# Editing a minibinder against translation initiation factor 2 subunit beta

The target was translation initiation factor 2 subunit beta from *Methanothermobacter thermautotrophicus*.

Target sequence: MDDYEKLLERAIDQLPPEVFETKRFEVPKAYSVIQGNRTFIQNFREVADALNRDPQHLLKFLLRELGTAGNLEGGRAILQGKFTHFLINERIEDYVNKFVICHECNRPDTRIIREGRISLLKCEACGAKAPLKNV

Starting binder sequence: GKSLKELAEIVLEAIEKFLSEGKAPSPRAKQVAENLQRALRKAVKEGDKEAALEAILRFIFFALAKQGRVPGSSSPTPKELAKRLLSYFN

Predicted starting complex, target first:
Amino acid sequence: MDDYEKLLERAIDQLPPEVFETKRFEVPKAYSVIQGNRTFIQNFREVADALNRDPQHLLKFLLRELGTAGNLEGGRAILQGKFTHFLINERIEDYVNKFVICHECNRPDTRIIREGRISLLKCEACGAKAPLKNV
Amino acid sequence: GKSLKELAEIVLEAIEKFLSEGKAPSPRAKQVAENLQRALRKAVKEGDKEAALEAILRFIFFALAKQGRVPGSSSPTPKELAKRLLSYFN
């Protein structure tokens, strides 16, 4: 180990071990059904809440990615068109990678903030601020 | 118990080595480390133990993530941990 790594290990050793007992973050799974020419994401509010994100922001992203229209109703999302469970969850994983995960420390402890006209992903774990594209 | 002052000194030296040896993989990573160095120095100078511990924990989690050693977590944050751990240090 080089000098930096030795210092880092010394610092870790002075912390109680429960500091490092963390759960692996899991992307929440959406459950959807197709009825006619519409797709209902039944637990949409729960997915947004698990990500600590505004459901309207998540919905706007999904509508853009799927090229369709939709709205929120009673904790669920209603999409125009027939979209598979697999496709919806694939797009939710894309959302998480783009709008939730901090690319400096890989923690999901982030918020979307505005500074002027620019949206930023602010990490509450490491403090990084990275620009975000608008949804 | 361990001394918070001693831990802060170790972490300040670690941040200095991280920066001087070019270990930051990107300009954003370098900026994160520089901001944490500044925050920790300020907290130590002002005797703000909670802020010092928060900055220490932020750097350690950041550094471990750069080494691929700690998976992502939604809780607890360094801010929450600092409040819980104040009594653990002198």

All structures and binding outcomes were computed rather than measured, with designs compared by how a model scored their interfaces.

## The loop between binder helices 3 and 4, and nearby helices

Design 1 made the edit S75->G at a loop serine that only grazed target R107 and D109. The edit was predicted to strengthen binding, and this design became the baseline. The backbone of G75 hydrogen-bonded to target R107, and that of S74 paired with the target K23 backbone. Glycine's conformational freedom probably let the loop settle against the target.

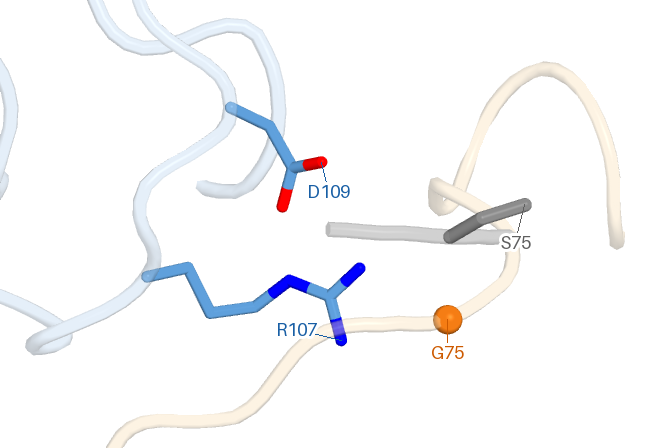
S75->G beside target R107 and D109, with the old side chain gray, the new residue orange and target residues blue. Here and below, any dashes link polar atoms that lie close in one sampled model; the text counts only contacts that most of the models share.

Design 2 combined R28->V and T32's introduction (V32->T) in helix 2 with S74->E in the loop. R28 had contacted target E104, K129 and A130; V32, target C126 and A128; and S74, target K23 and F25. It outperformed the baseline in silico, and all three edits were carried forward. V28 and T32 preserved the packing, while E74 added packing against target K23. Glutamate may suit this basic stretch, but its contribution was not isolated.

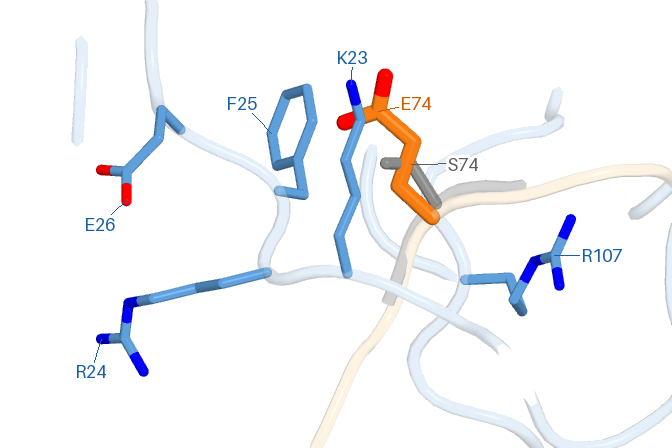
S74->E with target K23, R24, F25 and R107.

Design 3 introduced S20->T, L36->N and S73->T. S20 in helix 1 had no persistent contact, L36 in helix 2 brushed target C126, and S73 lay loosely between target T22–F25 and N106–P108. The combination was predicted to be neutral and was not kept. N36 hydrogen-bonded to the target C126 backbone and T73 to target R107, perhaps merely replacing bonds to water.

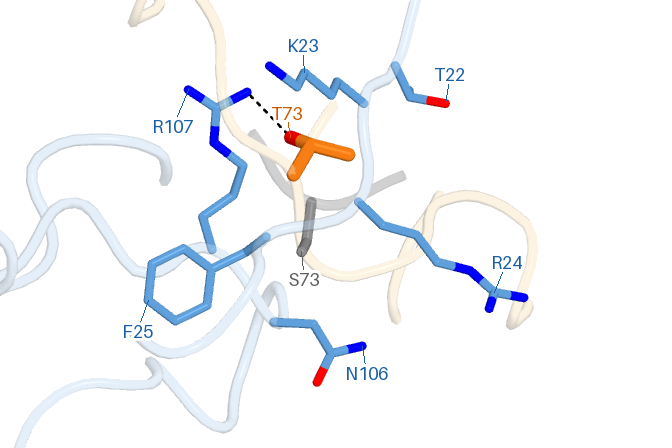
S73->T among target T22–F25, N106 and R107.

Design 4 made S73->T alone at that loosely held loop position. By the score it matched the baseline, which stayed in place. T73 hydrogen-bonded to the backbones of target K23 and F25 and rested on target N106. Either small hydroxyl side chain apparently sufficed.

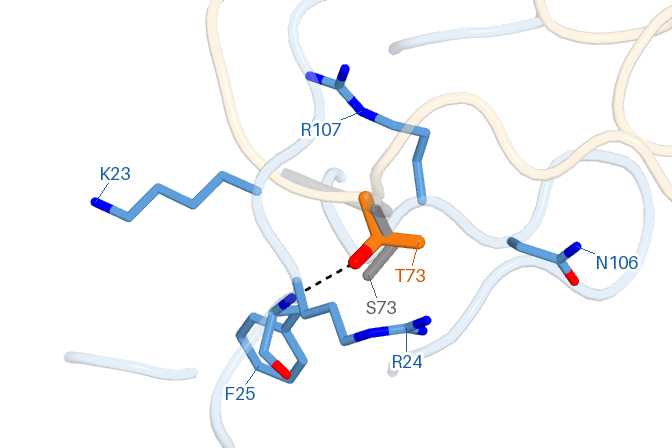
S73->T alone, with target K23, F25 and N106.

Design 5 carried K66->Y, S73->E and L85->I. K66 in helix 3 had formed a salt bridge with target E104, S73 had only glancing contacts, and L85 in helix 4 lay against target P16 and E18. Binding was predicted to weaken greatly. Y66 hydrogen-bonded to target E104, E73 engaged target K23–F25, and I85 kept leucine's partners. Loss of the charge pair was a plausible cause, although not separable from the other edits.

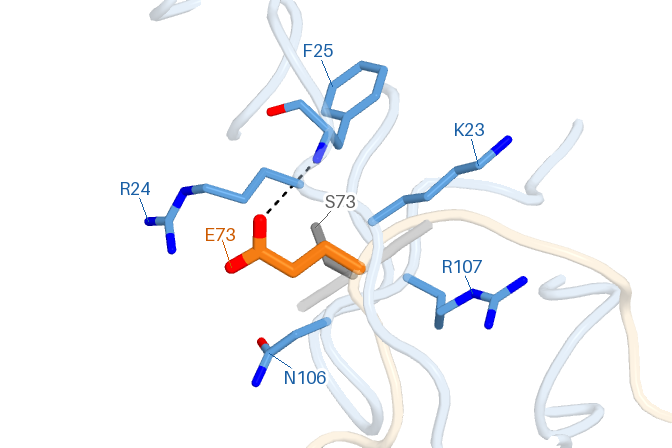
S73->E beside target K23, R24 and F25.

## Binder helices facing the target's N-terminal helix and cysteine-rich region

Design 6 comprised L57->I and R58->F in helix 3, G72->I and L85->Y. L57 had contacted target L15 and V19; R58, target C126; and L85, target P16 and E18. G72 in the loop skimmed target K23 and R24. The net effect was predicted to be neutral, so the baseline stood. I57 largely withdrew, F58 covered target E124–G127, I72 engaged target F25 and N106, and Y85 reached target V19. Gains and losses may have cancelled.

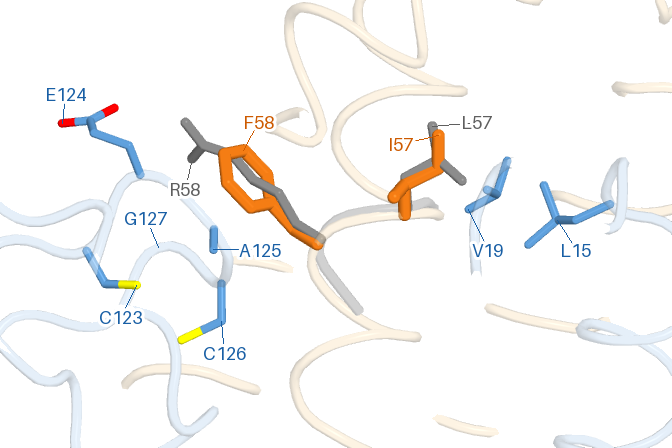
R58->F and L57->I with target L15, V19 and C123–G127.

Design 7 made A63->V, S73->L and E74->S. A63 in helix 3 had touched target L8, S73 was loosely engaged, and E74 lay against target K23 and F25. It underperformed in silico. V63 retained target L8, L73 met target T22, and S74 kept the backbone bond to target K23 without packing there. Neighboring F59 and L64 lost target Y4 and I12, respectively, suggesting that the branched valine may have disturbed helix 3.

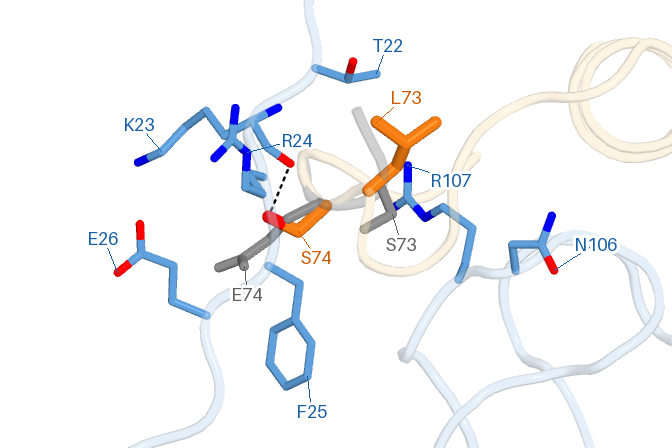
E74->S and S73->L along target T22–E26.

Design 8 joined K30->A, R58->F, S73->T and L85->Y. K30 in helix 2 had no lasting partner and S73 only faint ones, whereas R58 touched target C126 and L85 touched target P16 and E18. The design was inferior by the score. F58 again spread over target E124–G127, T73 contacted target T22 and R107, and Y85 exchanged target E18 for V19. Since S73->T alone had been neutral, the cost probably lay among the other edits.

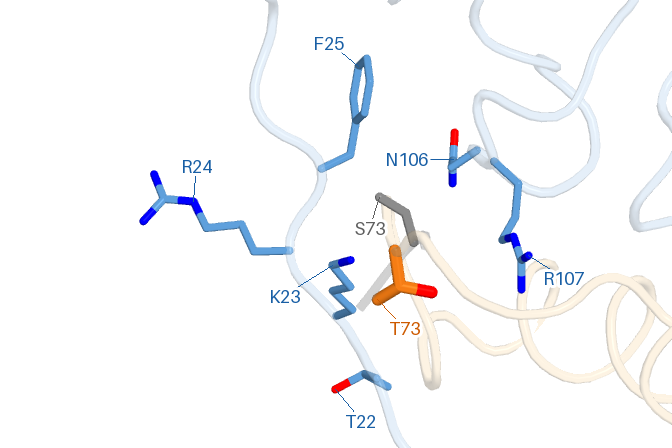
S73->T with target T22, K23, N106 and R107.

Design 9 placed L7->Y and A14->F in helix 1, together with L36->Y and K66->E. Binder L7 had contacted target A11 and L15, and A14 target Y4 and L7; L36 grazed target C126, and K66 paired with target E104. These edits were predicted to be strongly deleterious. The aromatic residues all added contacts, but I10 lost target L7 and A11, and E66 sat near the like-charged target E104. Repulsion and crowding of helix 1 were both plausible explanations.

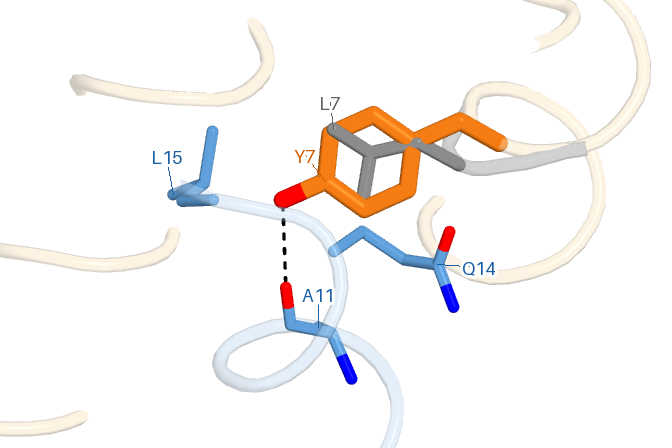
Binder L7->Y against target A11, Q14 and L15.

Design 10 made the single edit K17->I, where the helix 1 lysine had rested on target Y4. Predicted binding was essentially unchanged, and the edit was set aside. I17 kept that contact and added target D3, suggesting that aliphatic packing mattered more here than charge.

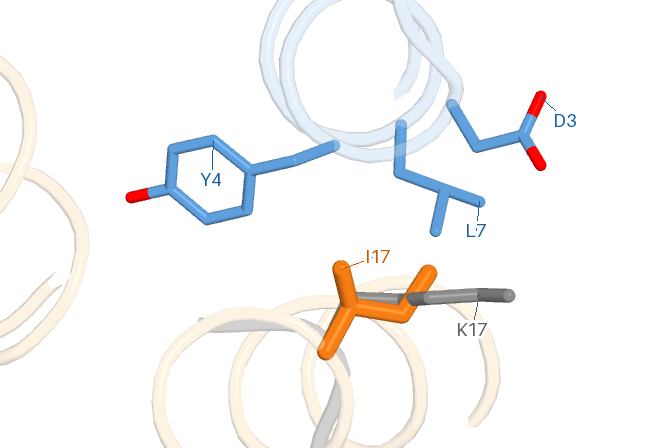
K17->I with target D3, Y4 and L7.

Design 11 isolated R58->F, replacing the arginine that lay against target C126. The edit was predicted to weaken binding. Although F58 covered target E124–G127, both F62 and K66 lost their packing on target E104. A rigid ring may suit this backbone-rich, acidic surface less well than a flexible cation. Other edits in design 6 had presumably offset this cost.

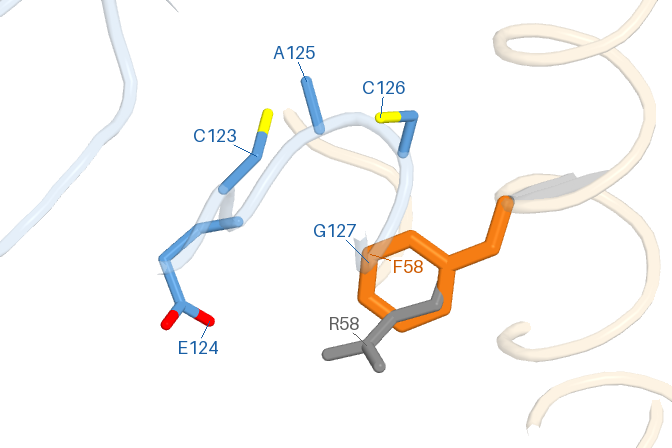
R58->F beside target C123–G127.

## Binder helix 2 and the loop along target K23–F25

Design 12 combined the reversions V28->R, T32->V and E74->S with G75->P. V28 had contacted target E104 and A130; T32, target C126 and A128; E74, target K23 and F25; and the G75 backbone, target R107. It fell far below the baseline by the score. R28 formed a salt bridge with target E104, but S74 shifted to target P108 and D109, and P75 held no stable contact. Proline, which is rigid and lacks an amide hydrogen, probably disrupted the loop's backbone bonds, adding to the cost of undoing design 2.

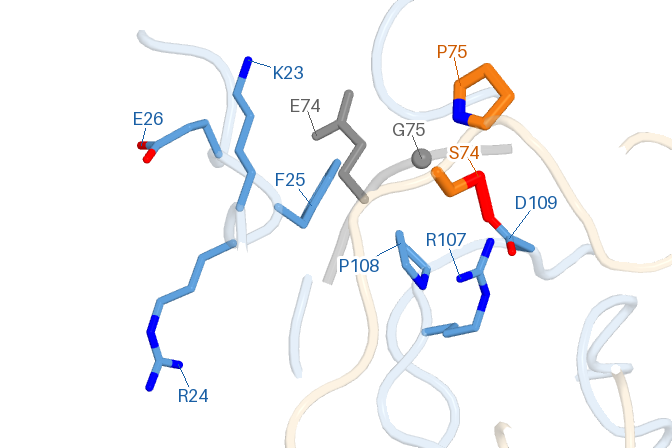
E74->S and G75->P with target K23, F25 and R107–D109.

Design 13 carried E6->Y, A29->Y and R58->F. E6 in helix 1 had hydrogen-bonded to target Q14, A29 in helix 2 scarcely reached target E104, and R58 touched target C126. The design underperformed severely in silico. Y6 bonded to target R10, Y29 bonded to target E104, and F58 covered its usual patch, while V28 lost target E104 and A130. The drop exceeded that of R58->F alone, possibly because Y29 displaced V28.

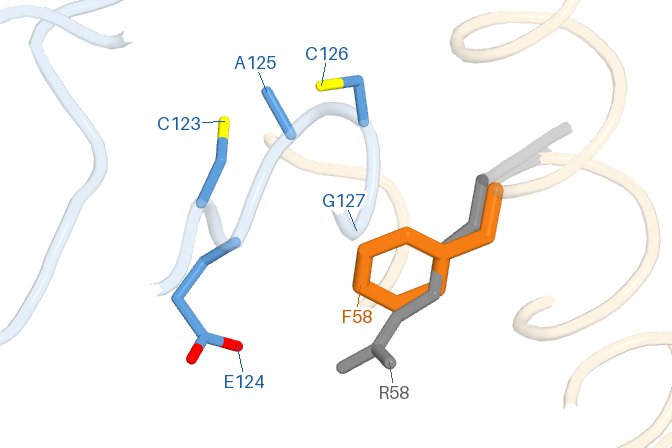
R58->F with target E124, A125, C126 and G127.

Design 14 made S73->P, at the serine lying loosely between target T22–F25 and N106–P108. This was predicted to be deleterious. P73 contacted target E21, T22 and R107, but E74 lost its backbone pairing with target K23. The constrained ring likely pulled the loop out of register.

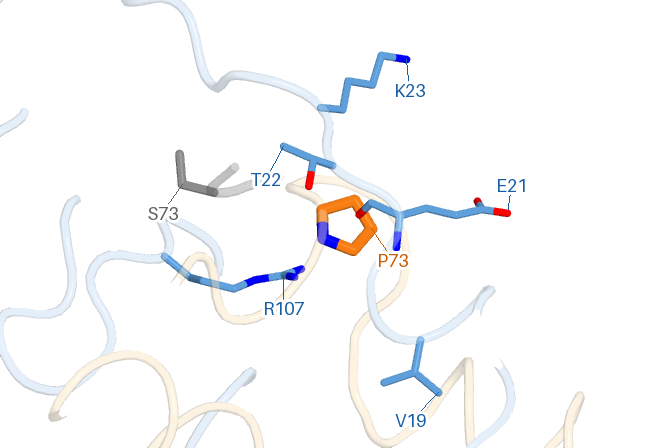
S73->P near target E21, T22, K23 and R107, with the old binder laid onto the new pose.

Design 15 shortened the residue lying against target K23 and F25 through E74->D. It performed on a par with the baseline in silico and was not adopted. D74 retained the backbone bond to target K23 and the packing on target F25, although it approached the like-charged target D109. Side-chain length seemed to matter little.

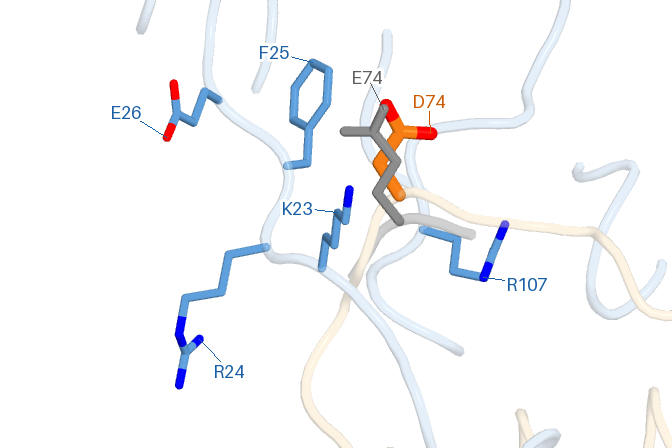
E74->D beside target K23–E26 and R107.

Design 16 brought together L36->N, V70->M, G72->I and S73->T. All four original residues had made only marginal contact: L36 with target C126, V70 with target C105, G72 with target K23 and R24, and S73 with the segments flanking the loop. The design was superior by the score and became the baseline. N36 bonded to the target C126 backbone, and the M70 backbone to target N106. I72 paired with the target F25 backbone and packed against target F25 and N106, while T73 rested on target T22 and K23. The edits other than V70->M had each appeared in neutral designs, so the gain could have reflected either M70 or the combination.

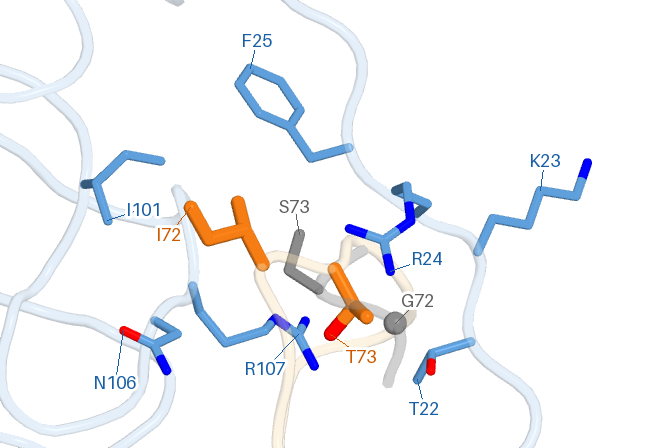
S73->T and G72->I among target T22–F25, N106 and R107.

## Aromatic positions in the binder helices and the loop near target R107

Design 17 made A14->Y, F62->L and G75->D. A14 had faced target Y4 and L7, F62 in helix 3 lay on target E104, and G75 bonded to target R107. A large weakening of binding was predicted. Y14 added target L8, but F18 lost target Y4 and binder K23 lost its salt bridge to target D2. L62 hardly reached the target, and D75 gave up the backbone bond while approaching the acidic target D109. Crowding, lost packing and repulsion could each have contributed.

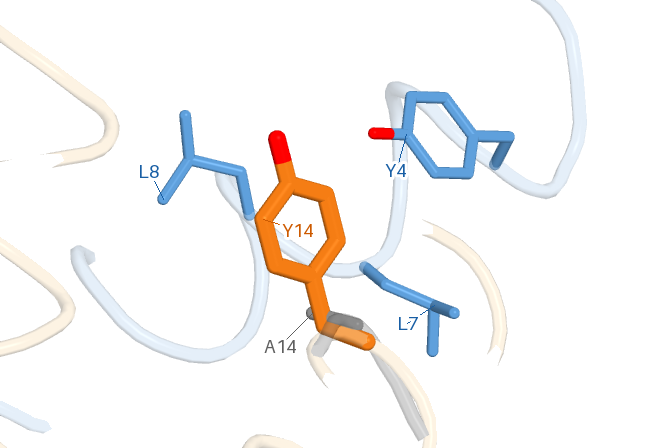
A14->Y against target Y4, L7 and L8.

Design 18 comprised F62->Y, G75->W and L81->T. F62 had touched target E104, G75 target R107, and L81 in helix 4 target V19. It was markedly inferior by the score. Y62 moved to target C126 and T81 retained target V19, while W75 contacted target V19 and E21 in place of R107. As with proline and aspartate, replacing the glycine probably altered the loop's path, although none of these replacements was tested alone.

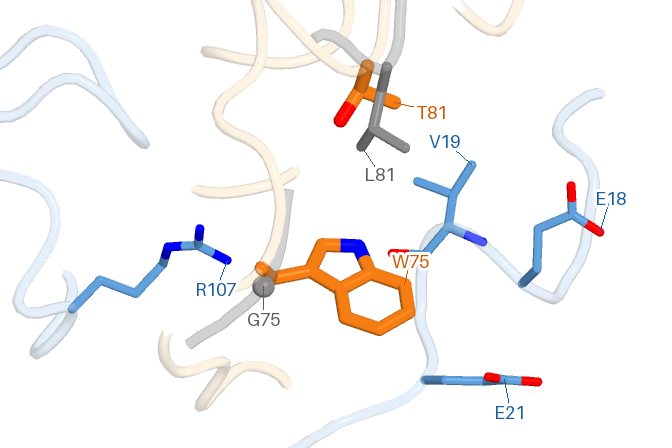
G75->W and L81->T with target E18, V19, E21 and R107.

Design 19 carried T73->S, E74->S, P76->S and Y88->F. T73 had contacted target T22 and K23; E74, target K23 and F25; the P76 backbone, target R107; and Y88 in helix 4, target P16. The edits were predicted to be neutral and were not retained. S73 made backbone bonds to target N106 and R107, S74 and S76 preserved the existing ones, and F88 stayed on target P16. This suggested that these loop positions acted mainly through their backbone.

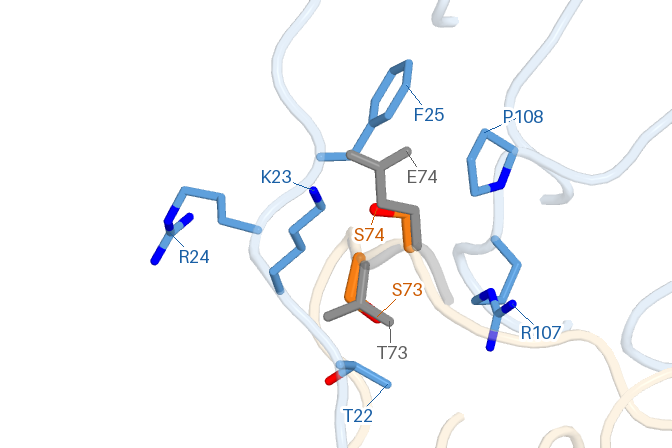
T73->S and E74->S with target T22–F25, R107 and P108.

## The interface as a whole

Design 16 was the best overall. It carried R28->V, V32->T, L36->N, V70->M, G72->I, S73->T, S74->E and S75->G, far outperformed the starting binder in silico, and had a confidently predicted interface.

Final binder sequence: GKSLKELAEIVLEAIEKFLSEGKAPSPVAKQTAENNQRALRKAVKEGDKEAALEAILRFIFFALAKQGRMPITEGPTPKELAKRLLSYFN

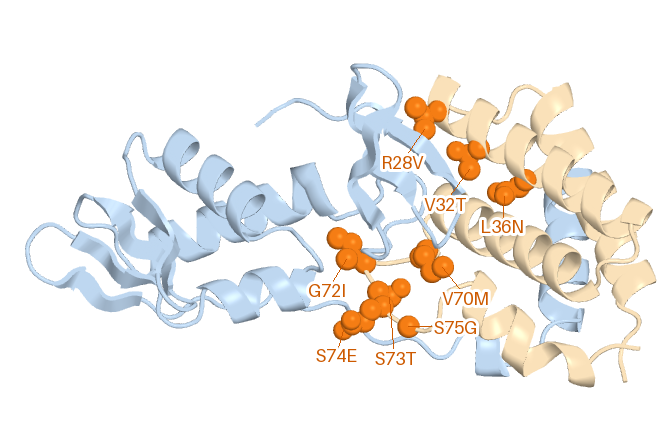
The final complex, with the target pale blue, the binder pale orange and side chains that differ from the start shown as orange spheres.

The predictions favored a largely hydrophobic face against the target's N-terminal region. Binder L7, I10, A14, F18, L57, F59, I60, A63 and L64 covered target residues from Y4 to F20, with L81, L85 and Y88 beside target P16 and V19, and salt bridges at the rim. Designs that enlarged A14 or A63 fared worse, although always alongside other edits.

At the cysteine-rich region, the favored set was compact V28 and T32, polar N36, R58 beside target C126, and F62 and a cationic K66 at target E104. Phenylalanine at position 58 was unfavorable despite its wider contacts, and both designs that replaced K66 dropped sharply.

In the loop, the predictions favored backbone hydrogen bonds to target K23, F25, N106 and R107, with M70 and I72 present in the best combination. Glycine at position 75 was the only improvement isolated by a single edit. Position 73 accepted serine or threonine, and position 74 tolerated glutamate, aspartate or, in one setting, serine. The predictions argued against proline at 73, replacement of G75, and bulky side chains that gained contacts at their neighbors' expense.